Recognition of an SRPBCC family protein by a minibinder

The target was an SRPBCC family protein from Pseudomonadota, possibly a single domain of it. Its binding site comprised one face of a helix and several neighbouring loops.

Target sequence: MALFETAARFDAPAPLVWSYVSWDGMPKLVEGGFFTSADFPAGPEIRPGALRRLSTPDGSFTERLEDYRAADFTYRYRMVDTGPFPLTDYEGIVAVTPAGSGCCLKFGHSATLIGLSAAEWETGWLAIEASVFDFIRRQTGG

Starting minibinder, 63 residues: MKKKDKSKMFIEFSNGTVMIFDKKTGTPSFKPESELSDEDKEELKKSHNSPFDIFKFLLKKKR

Predicted starting complex, target first:
Amino acid sequence: MALFETAARFDAPAPLVWSYVSWDGMPKLVEGGFFTSADFPAGPEIRPGALRRLSTPDGSFTERLEDYRAADFTYRYRMVDTGPFPLTDYEGIVAVTPAGSGCCLKFGHSATLIGLSAAEWETGWLAIEASVFDFIRRQTGG
Amino acid sequence: MKKKDKSKMFIEFSNGTVMIFDKKTGTPSFKPESELSDEDKEELKKSHNSPFDIFKFLLKKKR
Repeated sequence: MALFETAARFDAPAPLVWSYVSWDGMPKLVEGGFFTSADFPAGPEIRPGALRRLSTPDGSFTERLEDYRAADFTYRYRMVDTGPFPLTDYEGIVAVTPAGSGCCLKFGHSATLIGLSAAEWETGWLAIEASVFDFIRRQTGG
Repeated sequence: MKKKDKSKMFIEFSNGTVMIFDKKTGTPSFKPESELSDEDKEELKKSHNSPFDIFKFLLKKKR
């Protein structure tokens, strides 16, 4: 098992940045070109046990919501169908923390990797997350 | 510019930062476009990499 975390600061206020990364806001990343599709196989209700399915050109993966604290701009989730990813026991967190008039967005996860080193996985993961940060900056003005 | 398969992948961000992924070493770096070598700047102009291209490369390399 290995732990991964990345964060970025934004000039935009926390609620706006949250709207792009909240459980039901994450599908906006389809518009950013990061996913080919997004849907909610167990329906739109945001509660523990909700499912979010995200597709890439190489396959789909499904996440289950474990804890959702919208007032604190944070949630935890697990990957229940790992799709194209060579891993097990994926647990993730998304958190947005107000900082002055802006905020800090954090993505974190733990996973047990299969056939990739932690550095290799982190490299691919950081490419995706850095591009997500850039997309949100473009959408929010900074 | 190298004439063969691209040895690096590039993702340019709106703030002028570039992610450089070296396919041979499997390592990333992040630096301002102004700090790139002339060769890397030329390759960046031709780059159309998405963030998933790097990930797909890593997964394919491992099967």

The target's helix presented a surface running from E120 to R138, including the small residues G124, A127 and A130. Its loops supplied hydrophobic F34, F35, F85, P86 and L116, and acidic D58. The binder met this site mainly with its strands and second helix. All structures and changes in binding described here came from computation, not experiment.

Design 1. F55L replaced a phenylalanine in the binder's second helix that lay against target F85, W121 and G124. Predicted affinity increased over the start, making this the current lead. Leucine kept those partners, and binder K56 gained a salt bridge to target D58 amid other small shifts. The smaller side chain may have let the helix settle better.

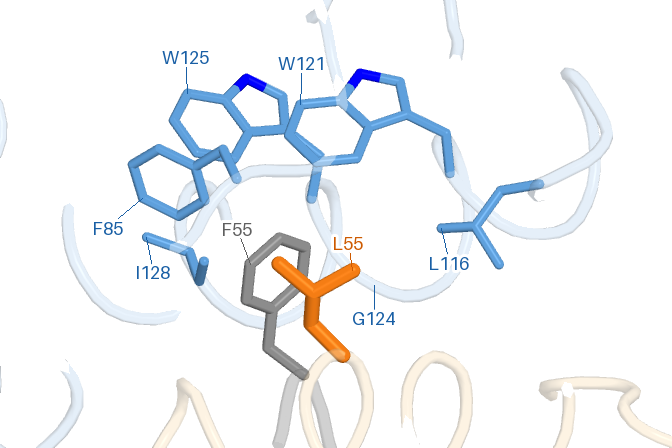
F55L, with the old side chain in gray, the new in orange, and target residues including F85, W121 and G124 in blue. These views use one predicted model apiece and draw its polar contacts as dashes; the discussion ignores those that don't recur across predictions.

Design 2. In the binder's first strand, F13L removed a ring that covered target A130, S131 and D134. The design underperformed the current lead in silico. Leucine reached only A130, and neighbouring binder S14 lost contact with target R138, suggesting that the broad ring helped hold this end of the interface.

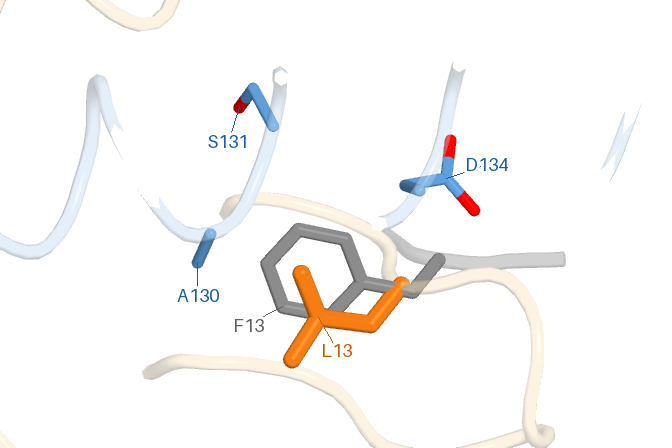
F13L beside target A130, S131 and D134.

Design 3. L55Y put tyrosine where the binder's leucine met target F85, W121 and G124. Predicted binding was far weaker, and the binder could not be placed reliably. Since phenylalanine had been accommodated here, the likely difficulty was the hydroxyl, which needs extra room and is costly to bury without a partner.

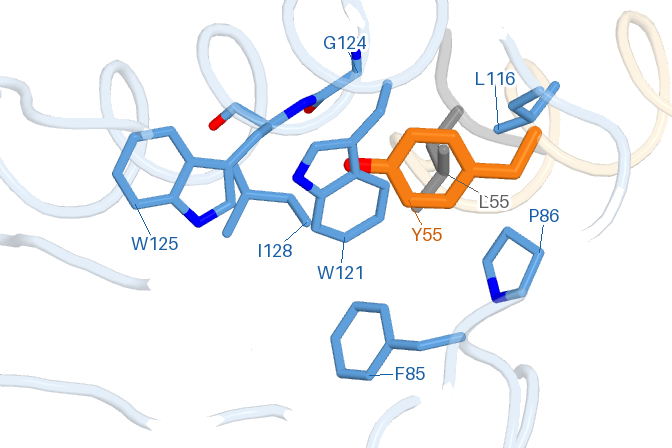
L55Y among target F85, P86, W121 and W125.

Design 4. F13D exchanged the binder's ring over target A130, S131 and D134 for a short, acidic side chain. It ranked worse than the current lead. Aspartate only grazed A130 and D134, although binder S14 gained a hydrogen bond to target R137. Lost packing, and perhaps repulsion from D134, probably outweighed that gain.

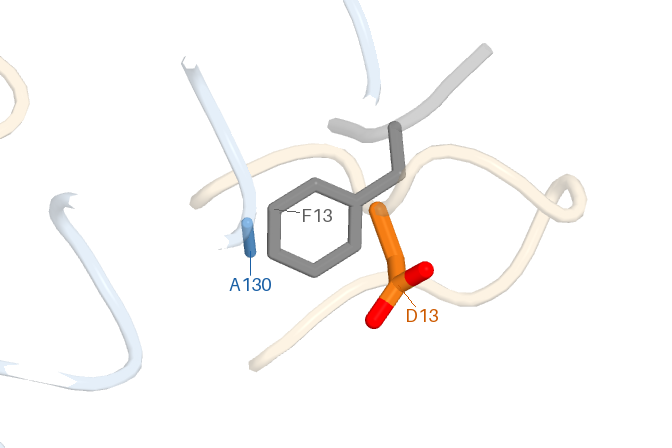
F13D near target A130, with the old binder laid onto the new pose.

Design 5. I11Y enlarged a residue in the binder's first strand that only brushed target A127 and S131. By the model, this design was far less likely to bind. No dependable bound arrangement emerged. The light contact may have concealed a tight space, or isoleucine may have supported the binder's own fold.

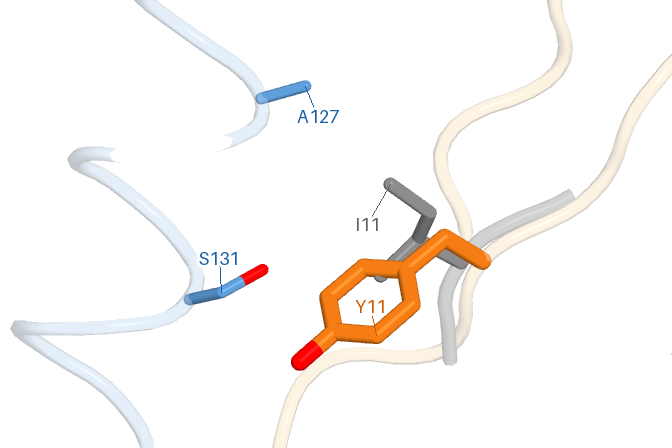
I11Y near target A127 and S131, with the variant laid onto the earlier design's pose.

Design 6. K56R altered the lysine in the binder's second helix that formed a salt bridge with target D58. It outperformed the current lead in silico and was carried forward. The contacts were unchanged and did not explain the gain, though arginine's flat guanidinium group can pair especially well with a carboxylate.

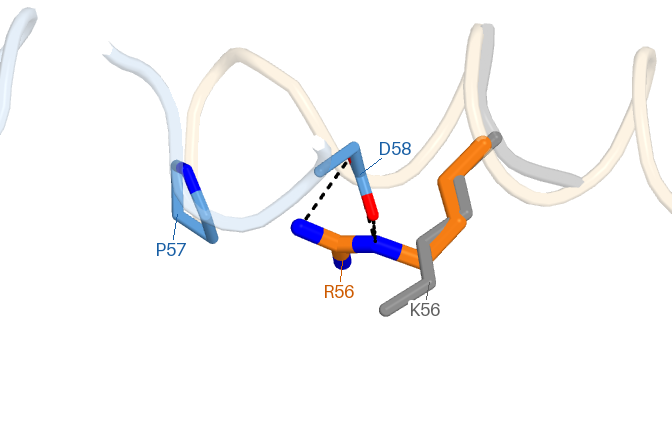
K56R beside target P57 and D58.

Design 7. L55M substituted a flexible, unbranched chain for the binder's leucine against target F85, W121 and G124. Predicted affinity stayed about level, and leucine was retained. Methionine traded target F85 for W125, while binder I54 picked up target A127, apparently an even exchange of hydrophobic contacts.

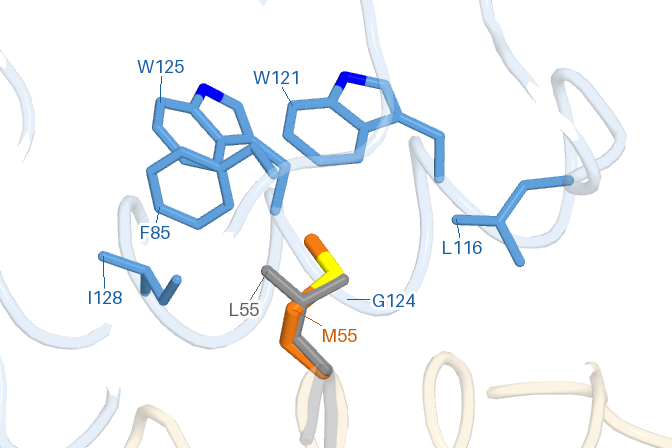
L55M among target F85, W121, G124 and W125.

Design 8. F13M placed methionine in the binder's first strand, where phenylalanine rested on target A130, S131 and D134. The design ranked far worse, with no trustworthy placement on the target. A flexible chain may have been a poor substitute for the rigid ring, but the contacts did not explain why it fared worse than aspartate.

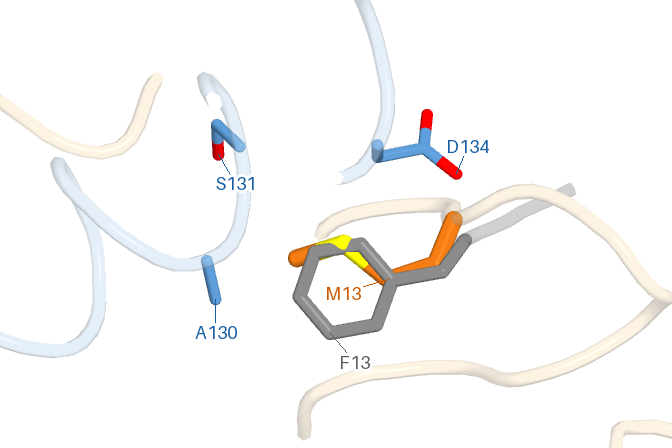
F13M with target A130, S131 and D134.

Design 9. L58N introduced a polar amide into the binder's second helix, where leucine leaned on target E120. Predicted affinity decreased sharply, and the binder's position became uncertain. Asparagine offers less nonpolar surface and favors helices less than leucine, so both packing and helix stability may have suffered.

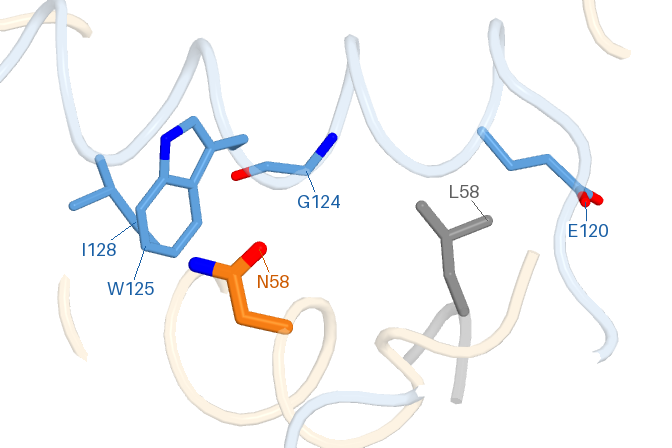
L58N near target E120, G124 and W125, with the variant laid onto the earlier design's pose.

Design 10. R56L removed the binder's positive charge that paired with target D58. This design underperformed the current lead by a wide margin in silico. Leucine still touched D58 but could form no salt bridge, and it found no new partners that might have repaid the loss.

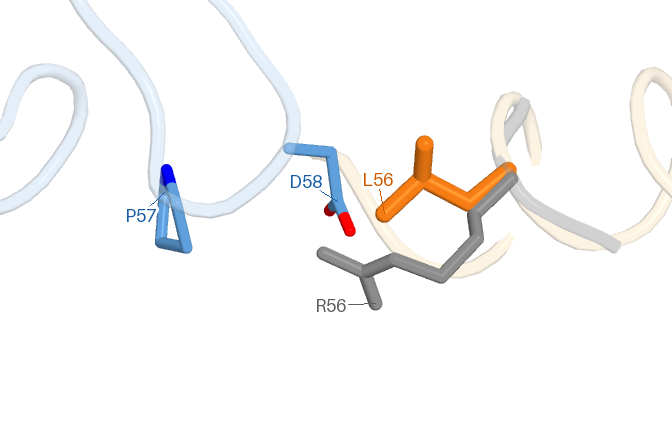
R56L next to target P57 and D58.

Design 11. L59I shifted the branch point of a side chain in the binder's second helix that touched target P86 and L116. Predicted binding was stronger, and the mutation joined the current lead. Isoleucine contacted only P86 in this model, so the contacts offered no clear explanation; a subtler improvement in fit was possible.

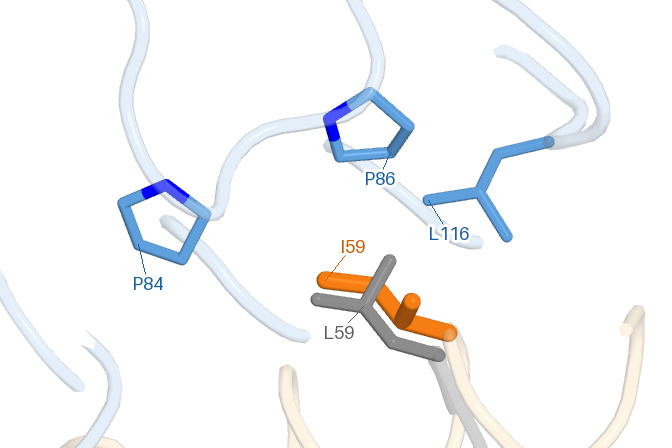
L59I with target P84, P86 and L116.

Design 12. In the binder's third strand, F30P replaced a ring lying against target L126. The result was much less likely to bind, by the model. Proline made no lasting contact with the target. Because it restricts the backbone and lacks an amide hydrogen, it may also have distorted the strand.

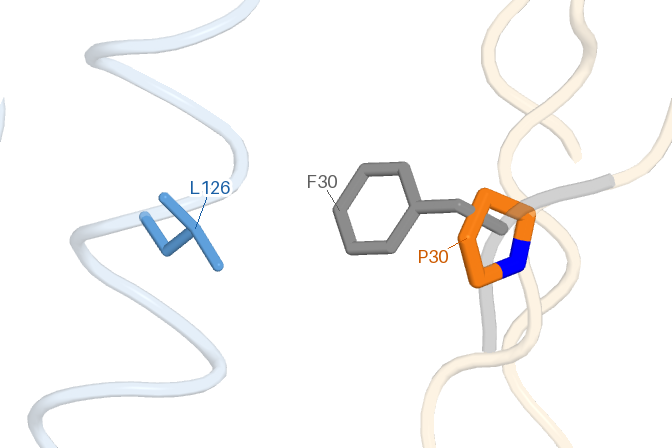
F30P near target L126.

Design 13. R56M swapped the binder's arginine, paired with target D58, for a long, neutral side chain. The ranking was essentially unchanged, and arginine stayed. Methionine touched target D58, P84 and F85, while binder K60 took over the salt bridge to D58. These compensations, absent with leucine, plausibly offset the missing charge.

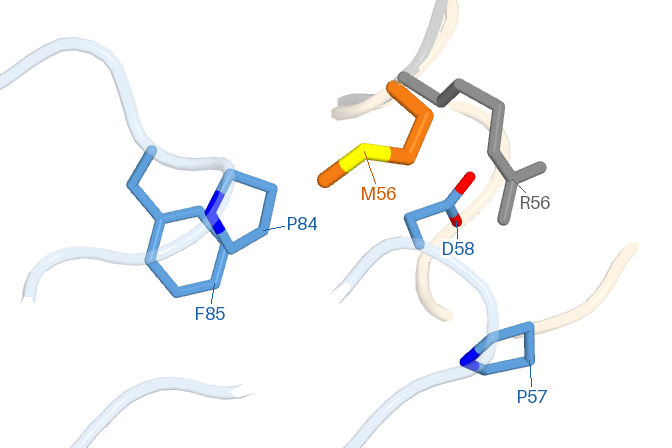
R56M among target P57, D58, P84 and F85.

Design 14. P28L replaced a proline in the binder's third strand that contacted target T123. Predicted affinity increased, and this became the current lead. Leucine spanned target T123, L126 and A127. Binder F30 moved from target L126 to A130, and binder P51 and I54 both gained target A127. Fuller coverage of the target helix was the likely benefit, perhaps aided by a more regular strand.

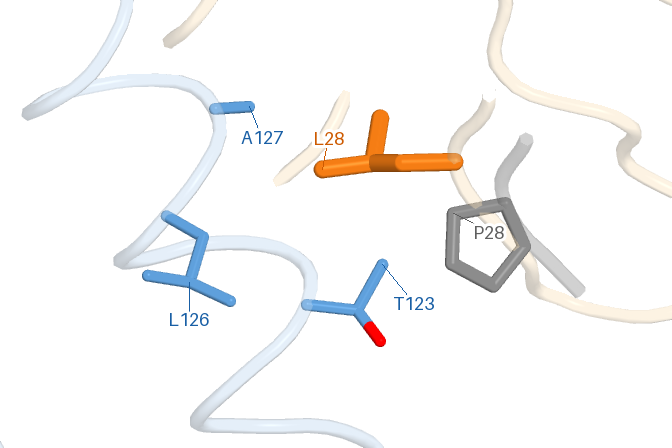
P28L against target T123, L126 and A127.

Design 15. F13L was made again, now in the updated lead, where the binder's ring still covered target A130, S131 and D134. Predicted binding was about the same, and phenylalanine was kept. Leucine touched only D134. The mutations adopted since design 2 may have made the interface less dependent on the ring, though none could be singled out.

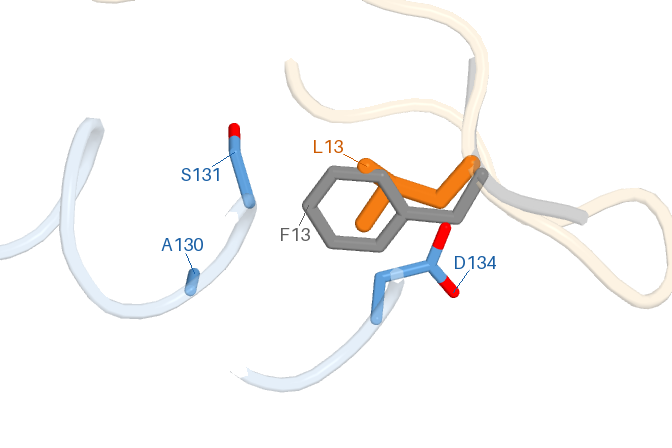
F13L alongside target A130, S131 and D134.

Design 16. T27K added a positive charge in the binder's third strand, where threonine had no persistent contact with the target. The design ranked level with the current lead and was not adopted. Lysine likewise found no steady partner, which probably explained the indifference.

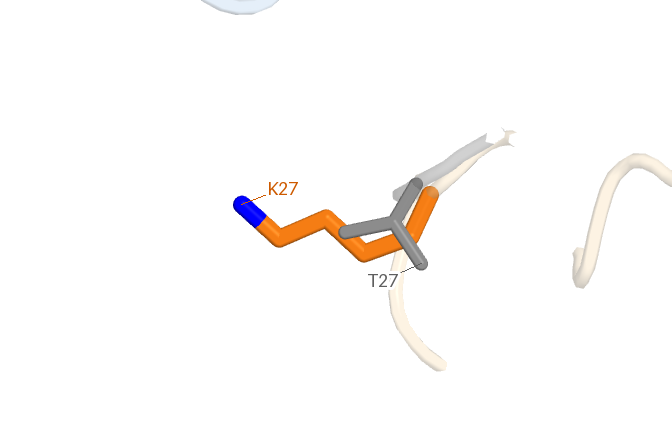
T27K, with no target residue close enough to be drawn.

The best overall was design 14, which combined F55L, K56R, L59I and P28L. It ranked far better than the start, and its interface was predicted with confidence.

Final sequence: MKKKDKSKMFIEFSNGTVMIFDKKTGTLSFKPESELSDEDKEELKKSHNSPFDILRFLIKKKR

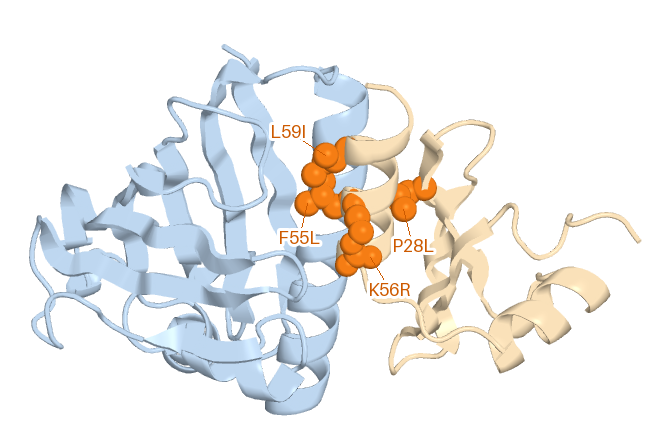
The whole final complex, with the target in pale blue, the binder in pale orange, and side chains that differ from the start as orange spheres.

The predictions favored a binder that covered the target helix with closely fitting hydrophobic side chains and met the acidic residues with polar partners. In the binder's second helix, this meant leucine or methionine at 55 against target W121 and G124, leucine at 58 beside target E120, and isoleucine at 59 on target P86. Arginine suited binder position 56 opposite target D58, with methionine comparable when another residue supplied the salt bridge. In the binder's strands, the preference was for leucine at 28 and phenylalanine at 30 and 13, although the final design tolerated leucine at 13. Binder P51 and F52 against target I128, and binder S14 hydrogen bonded to target D134, also carried the interface but were never varied. The predictions disfavored tyrosine at binder positions 11 and 55, aspartate or methionine at 13, proline in the third strand, asparagine at 58, and an uncompensated loss of charge at 56.